Client: My target is the co-chaperone HscB from Xenorhabdus nematophila: MDYFTLFGLPARYALDRELLATRYQELQRQFHPDRFANQPEREKTLALQQATTINTGYQTLKHPLKRAEYMLSQQGFDLSNEQHTMQDTAFLMQQLELREELDAIEHSSDTEAVLSGFSSRLNKMIKTRREQMEQQLDAAEWLIAADTVRKLRFLDKLQQQVEQLEERLLGDF

My starting minibinder is: MSKEELLKKFREDLAEILEKYRSGELDAEEALASAGSKYDEAVSEFDDDEFFDALFDFLREIRDLRQ

In silico complex, binder last:
């Protein structure tokens, strides 16, 4: 049983986050450990396994990139599979340029202003590709969607590094 | 596989790809595609900054060798 079926949602990228949260809470109540306290160990074990599946499914579907990766894996496009490698190698060299820009920011005399500008530019790149990813997944364009997801993995990692630098700068307050 | 073992394997894979590039067995695009594939495989197990850093060290080597 896939996670979309588990939560009673259409199997598409665009989903109602409030409905997902509501369905998660309903399933959590149904499989709460207290409901199985007087059951044999087998039934308790099965209930714990189901509760784990519900939690994992919720965390997967609520996260934009994990949801995309899950949808791709269901269609045989596992990003860890060598047969589905990155096709846009120029993108990797562009990521090197972005990483070197970020590294230089820490040593600039106007760190906060430069970092804010870099973060804004990176967020626009991420937003653009998330919009492409949603369209591609819901149009069942699995190969190009896989490439877009690989690109977003890099951009999201760079954004995490921006956030870490921002936290270090704010931590001085 | 532990994070440390996976990171060691990833670095070894990148070193092998780099040697194949130096020898002419792979061109730059083939080397980059192979490294990207190994990165995707590694971070499916552990999402850690050290894999990202190792990949960027490789990318710098490729850029420097092309010049």
């Amino acid at each position: 049983m896939d996670y979309f079926t588990l939560f009673g949602l259409p199997a598409r990228y665009a989903l109602d986050r409030e409905l997902l949260a509501t369905r998660y809470q309903e399933l959590q109540r149904q499989f709460h450990p207290d409901r199985f306290a007087n059951q044999p160990e087998r039934e308790k074990t099965l209930a714990l396994q189901q509760a784990t599946t519900i939690n994992t499914g919720y965390q997967t579907l609520k996260h934009p990139l994990k949801r995309a990766e899950y949808m791709l894996s269901q269609q045989g496009f596992d990003l860890s599979n060598e047969q589905h490698t990155m096709q846009d190698t120029a993108f990797l060299m562009q990521q090197l340029e972005l990483r070197e820009e970020l590294d230089a920011i820490e040593h600039s005399s106007d760190t906060e202003a430069v970092l804010s500008g870099f973060s804004s530019r990176l967020n626009k790149m991420i937003k653009t590709r998330r919009e492409q990813m949603e369209q591609q997944l819901d149009a069942a364009e699995w190969l190009i969607a896989a490439d877009t997801v690989r690109k977003l993995r890099f951009l999201d990692k760079l954004q995490q590094q921006v956030e870490q630098l921002e936290e270090r700068l704010l931590g001085d307050f | 596989m532990s994070k440390e073992e996976l990171l060691k394997k990833f670095r070894e894979d990148l070193a092998e790809i780099l040697e194949k590039y130096r020898s002419g067995e792979l061109d730059a695009e083939e080397a980059l595609a192979s490294a990207g594939s190994k990165y995707d495989e590694a971070v499916s197990e552990f999402d850690d900054d050290e894999f990202f850093d190792a990949l960027f060290d490789f990318l710098r080597e490729i850029r420097d060798l092309r010049q």

What does the site look like?

Consultant: The target offers a hydrophobic surface around Leu92, Met93, Leu96 and Phe154, bordered by charged residues including Arg99, Glu100, Arg150, Arg153 and Lys157. The binder covers it with its second and third helices. All structures and binding effects here are computed estimates, which only experiments could confirm.

Client: What's the likely effect of changing the binder's Phe52 to Asp and Arg60 to Tyr?

Consultant: Likely no real change in binding, so the starting design remains the incumbent. In helix 3, Phe52 lies against the target's Phe154, Lys157, Leu158 and Gln161, while Asp52 keeps Phe154 and pairs with Arg153. Tyr60 trades salt bridges to the target's Glu100 and Asp103 for contact with Arg99 and a hydrogen bond to Gln161. The binder docks differently, so this trial says little about either position in the original arrangement.

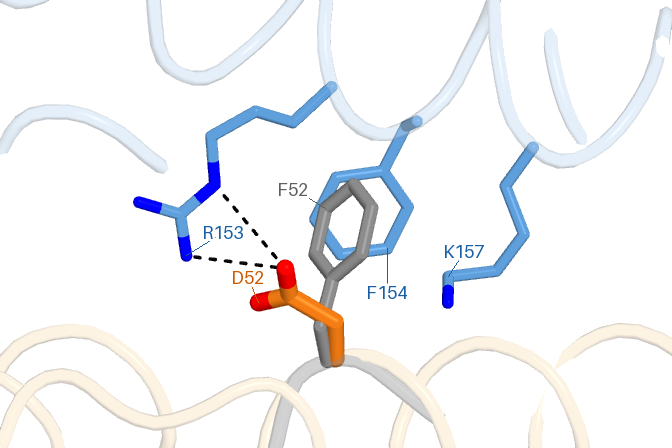
Phe52 to Asp near target Arg153, Phe154 and Lys157, with the old binder laid onto the new pose, the old side chain gray, the new one orange and target residues blue. Each close-up shows one of several predicted models, with close polar atoms joined by dashes; only those that persist from model to model count as bonds in the text.

Client: Predict the consequence of Ala33 to Trp with Leu59 to Tyr for target engagement.

Consultant: Probably far weaker engagement. Trp33 in helix 2 only grazes the target, as alanine does. In helix 3, Tyr59 keeps the target's Leu96 but exchanges Leu92 for Met93. The binder moves, its Leu32 losing the target's Thr89 and Met93, and its Tyr39 losing Phe154. Added bulk may unseat the helices, though neither replacement can be blamed alone.

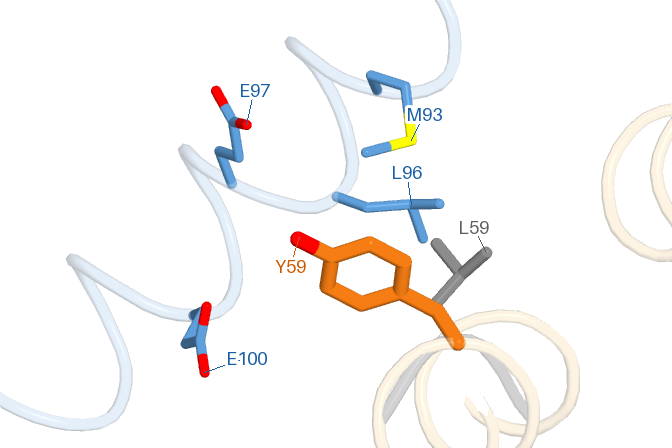
Leu59 to Tyr near target Met93, Leu96, Glu97 and Glu100, with the old binder laid onto the new pose.

Client: Does the variant with Ser44 to Lys and Ala54 to Ser retain less affinity than the incumbent?

Consultant: No, it is predicted to retain about the same. Ser44, in a loop, hardly reaches the target, whereas Lys44 forms a salt bridge with its Asp78 and a hydrogen bond with its Ser80. Position 54 in helix 3 makes no lasting contact either way. Losses elsewhere, including binder Leu59 against target Leu92, may offset the new polar links.

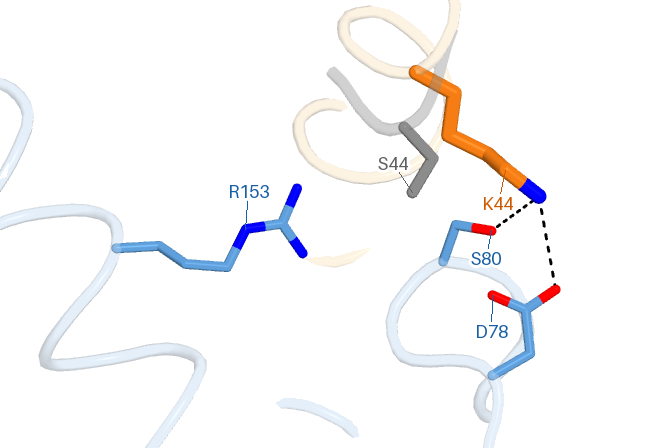
Ser44 to Lys with target Asp78, Ser80 and Arg153.

Client: What's the likely effect of Leu32 to Thr?

Consultant: Likely little change in binding. This helix 2 leucine rests on the target's Thr89 and Met93, and threonine rests on Thr89 and Leu92. Its methyl group may preserve enough nonpolar contact for the smaller side chain to serve.

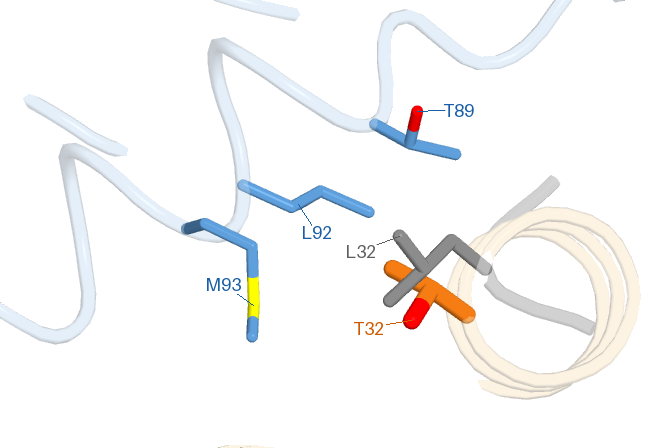
Leu32 to Thr with target Thr89, Leu92 and Met93.

Client: What do you predict for engagement with Phe56 to Ile and Leu59 to Trp?

Consultant: Probably much weaker engagement. In helix 3, Ile56 keeps the target's Leu96 and Arg99 but loses Gln95, while Trp59 swaps Leu92 for Met93. Binder Phe52 also loses target Gln161. Both trials with an aromatic at 59 fare badly, suggesting limited room there, but each includes another replacement, and losing the Phe56 ring could matter too.

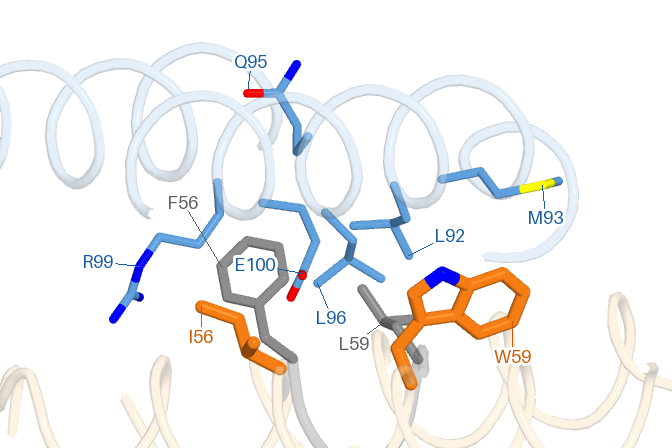
Phe56 to Ile and Leu59 to Trp with target Leu92, Met93, Gln95, Leu96 and Arg99.

Client: Does the Leu55 to Phe variant retain less affinity than the incumbent?

Consultant: No, its expected affinity is about the same. Leu55 in helix 3 meets the target's Phe154, and phenylalanine also reaches Leu92. Meanwhile, binder Asp40 loses its salt bridge to target Arg153, so the ring may gain contact at a cost nearby.

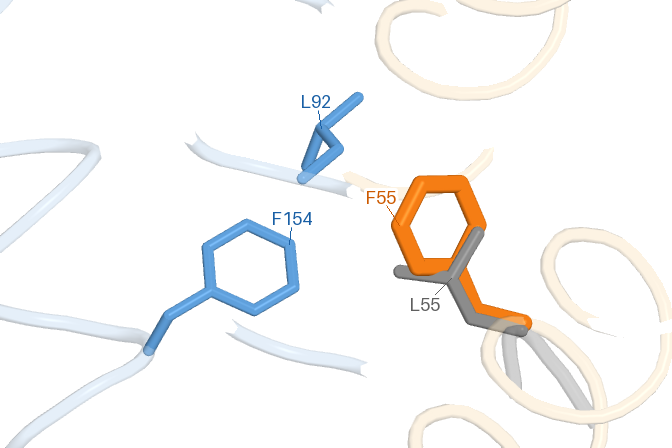
Leu55 to Phe with target Leu92 and Phe154.

Client: What's the likely effect of Val43 to Tyr with Asp49 to Trp?

Consultant: Likely no real change. In helix 2, Tyr43 leans on the target's Arg153, which valine only brushes. In helix 3, Trp49 gives up aspartate's salt bridge to the target's Lys157 and lies along Lys157, Gln160 and Gln161. Binder Phe56 loses target Leu96, so contact gained at the edge may be paid for in the middle.

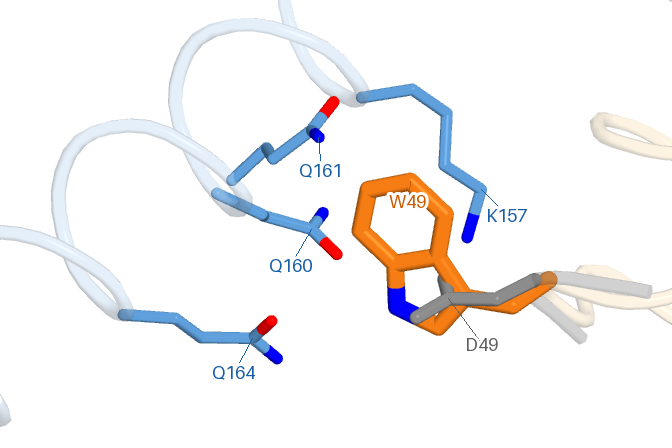
Asp49 to Trp with target Lys157, Gln160, Gln161 and Gln164.

Client: Predict the consequence of Asp40 to Phe with Val43 to Ile.

Consultant: Probably stronger engagement, and this becomes the incumbent. Asp40 in helix 2 forms salt bridges with the target's Arg150 and Arg153. Phe40 lies against both and also reaches Leu79 and Phe154, while binder Asp47 picks up a bridge to Arg153. Arginine's flat head and hydrocarbon stem can both accommodate an aromatic ring, which may explain the gain. Ile43, like valine, scarcely meets Arg153, but the trial doesn't separate the two replacements.

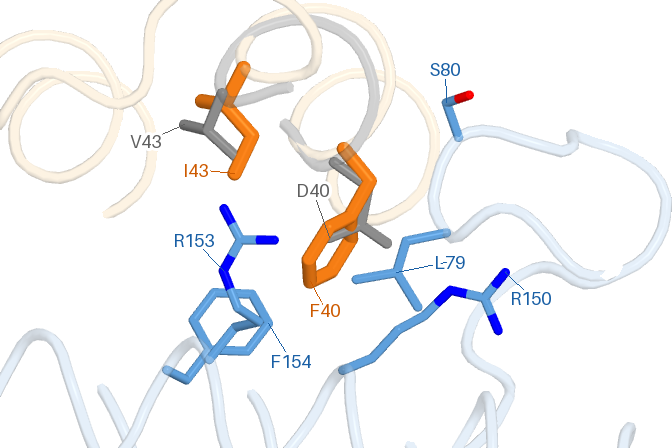
Asp40 to Phe and Val43 to Ile with target Leu79, Ser80, Arg150, Arg153 and Phe154.

Client: Does taking that Phe40 to Trp leave less affinity?

Consultant: No, modelled affinity stays about level, so Phe40 is kept. Tryptophan holds the same target partners and adds Met86, while binder Phe52 loses target Gln161. The site seems to accept a larger ring without rewarding it.

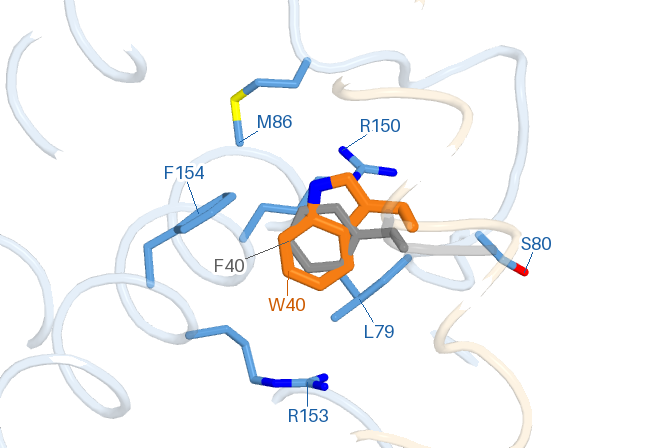
Phe40 to Trp with target Leu79, Met86, Arg150, Arg153 and Phe154.

Client: What's the likely effect of Ser37 to Ala?

Consultant: Likely no appreciable change in binding. Either side chain at this helix 2 position sits against the target's Thr85, which suggests the serine hydroxyl contributes little.

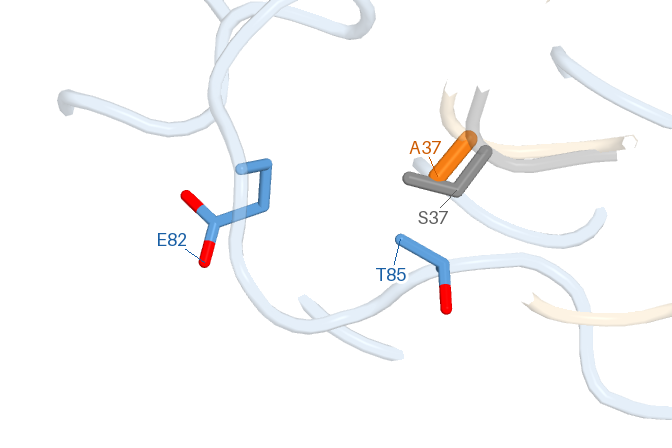
Ser37 to Ala with target Glu82 and Thr85.

Client: How would Gly36 to Ala affect target engagement?

Consultant: Probably stronger engagement, and Ala36 joins the incumbent. Glycine here in helix 2 has no stable target contact, whereas alanine's methyl meets the target's Met86. Binder Ser37 and Phe40 also settle against target Ser80. The methyl plausibly fills a small gap, and alanine's greater preference for helices may help as well.

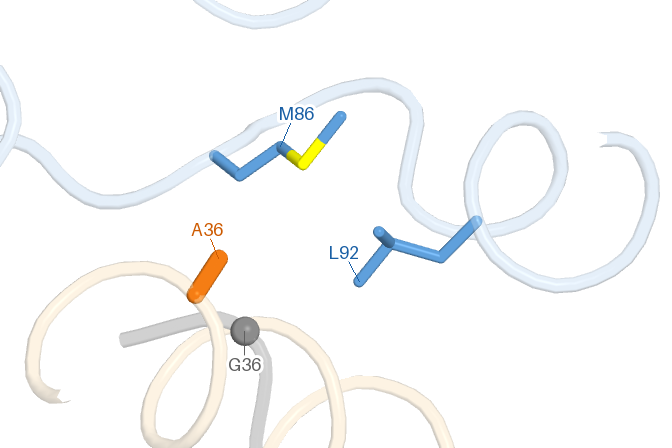
Gly36 to Ala with target Met86 and Leu92.

Client: Does the Asp48 to Glu variant retain less affinity than the incumbent?

Consultant: No, it is predicted to hold about the same. Both acids at this loop position only skim the target's Lys157, so extending the same charge apparently offers little.

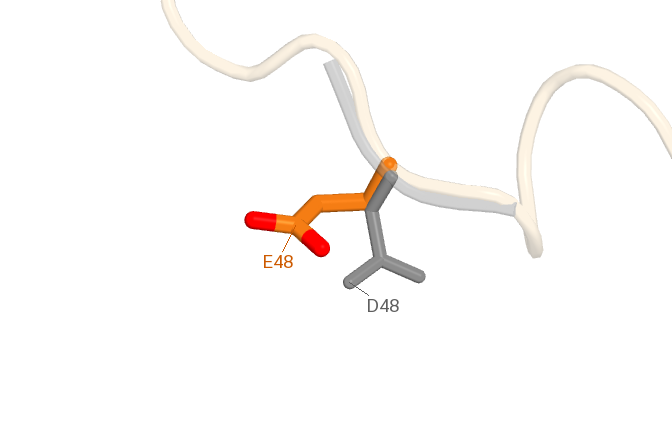
Asp48 to Glu, with no target residue near enough to be drawn.

Client: What's the likely effect of Ser37 to His?

Consultant: Likely no real change, so serine stays. Serine now rests against the target's Ser80, while histidine hydrogen bonds to that residue's backbone and touches Glu82. A new hydrogen bond may merely replace one to water. With alanine also neutral, this position looks permissive.

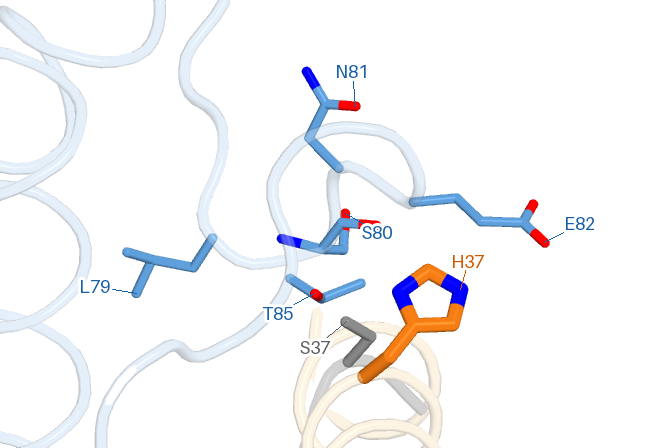
Ser37 to His with target Leu79, Ser80, Asn81, Glu82 and Thr85.

Client: Predict the consequence of Leu55 to Met for engagement.

Consultant: Probably slightly stronger engagement, and Met55 is carried forward. It keeps leucine's contact with the target's Phe154 and adds Leu92, while binder Asp47 regains a bridge to target Arg153. Phenylalanine also reaches Leu92, in an earlier background, without benefit, so reach alone is no explanation. Methionine's flexible chain may fit the space more easily.

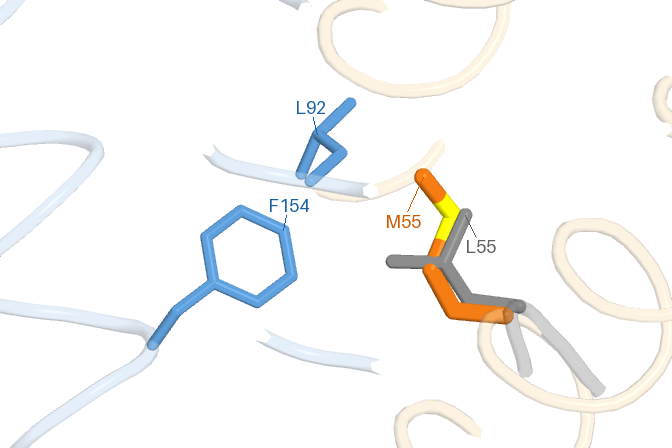
Leu55 to Met with target Leu92 and Phe154.

Client: Does the Arg60 to Leu variant retain less affinity?

Consultant: No, computed affinity is about the same, and Arg60 stays. Leucine keeps contact with the target's Leu96 and loses the salt bridges to Glu100 and Asp103, but it also removes a positive charge beside the target's Arg99. Those effects may roughly cancel.

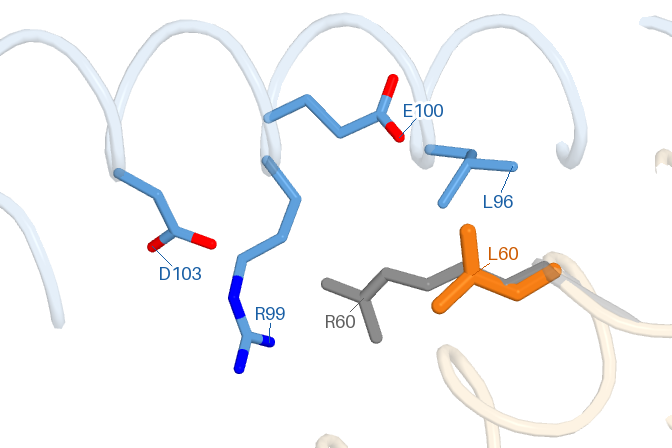
Arg60 to Leu with target Leu96, Arg99, Glu100 and Asp103.

Client: Which design comes out best overall?

Consultant: The one carrying Gly36 to Ala, Asp40 to Phe, Val43 to Ile and Leu55 to Met. It is predicted to bind far better than the start, with a confidently modelled interface. Its sequence is: MSKEELLKKFREDLAEILEKYRSGELDAEEALASAASKYFEAISEFDDDEFFDAMFDFLREIRDLRQ

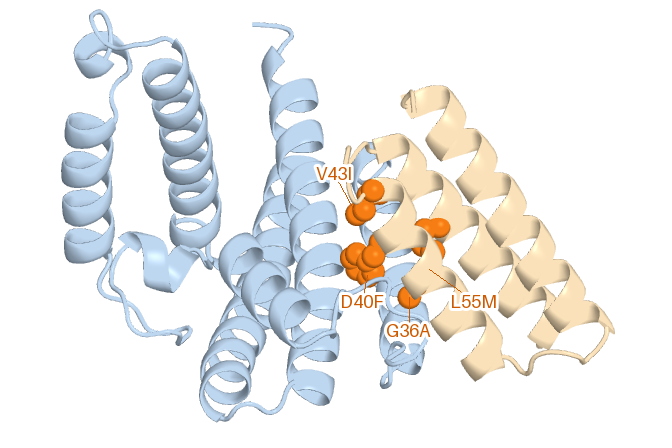
The whole final complex, with the target pale blue, the binder pale orange and side chains that differ from the start as orange spheres.

Client: So what does this target want from a binder?

Consultant: The predictions favor well-fitted hydrophobic contact along both helices. On helix 2, that means alanine at 36 against the target's Met86, and an aromatic at 40 among its Leu79, Arg150, Arg153 and Phe154, tested only alongside Ile43. On helix 3, they slightly favor methionine at 55, between the target's Leu92 and Phe154. The best design also keeps Tyr39 and Phe52 against target Phe154, and Phe56 and Leu59 against target Leu96.

Around that core, binder Asp47, Asp49 and Asp53 pair with the target's basic residues, though extra polar links from positions 37 and 44 bring no predicted gain, and positions 32, 48 and 60 tolerate the replacements tried. The combinations to avoid put a large aromatic at 59 together with either tryptophan at 33 or isoleucine at 56.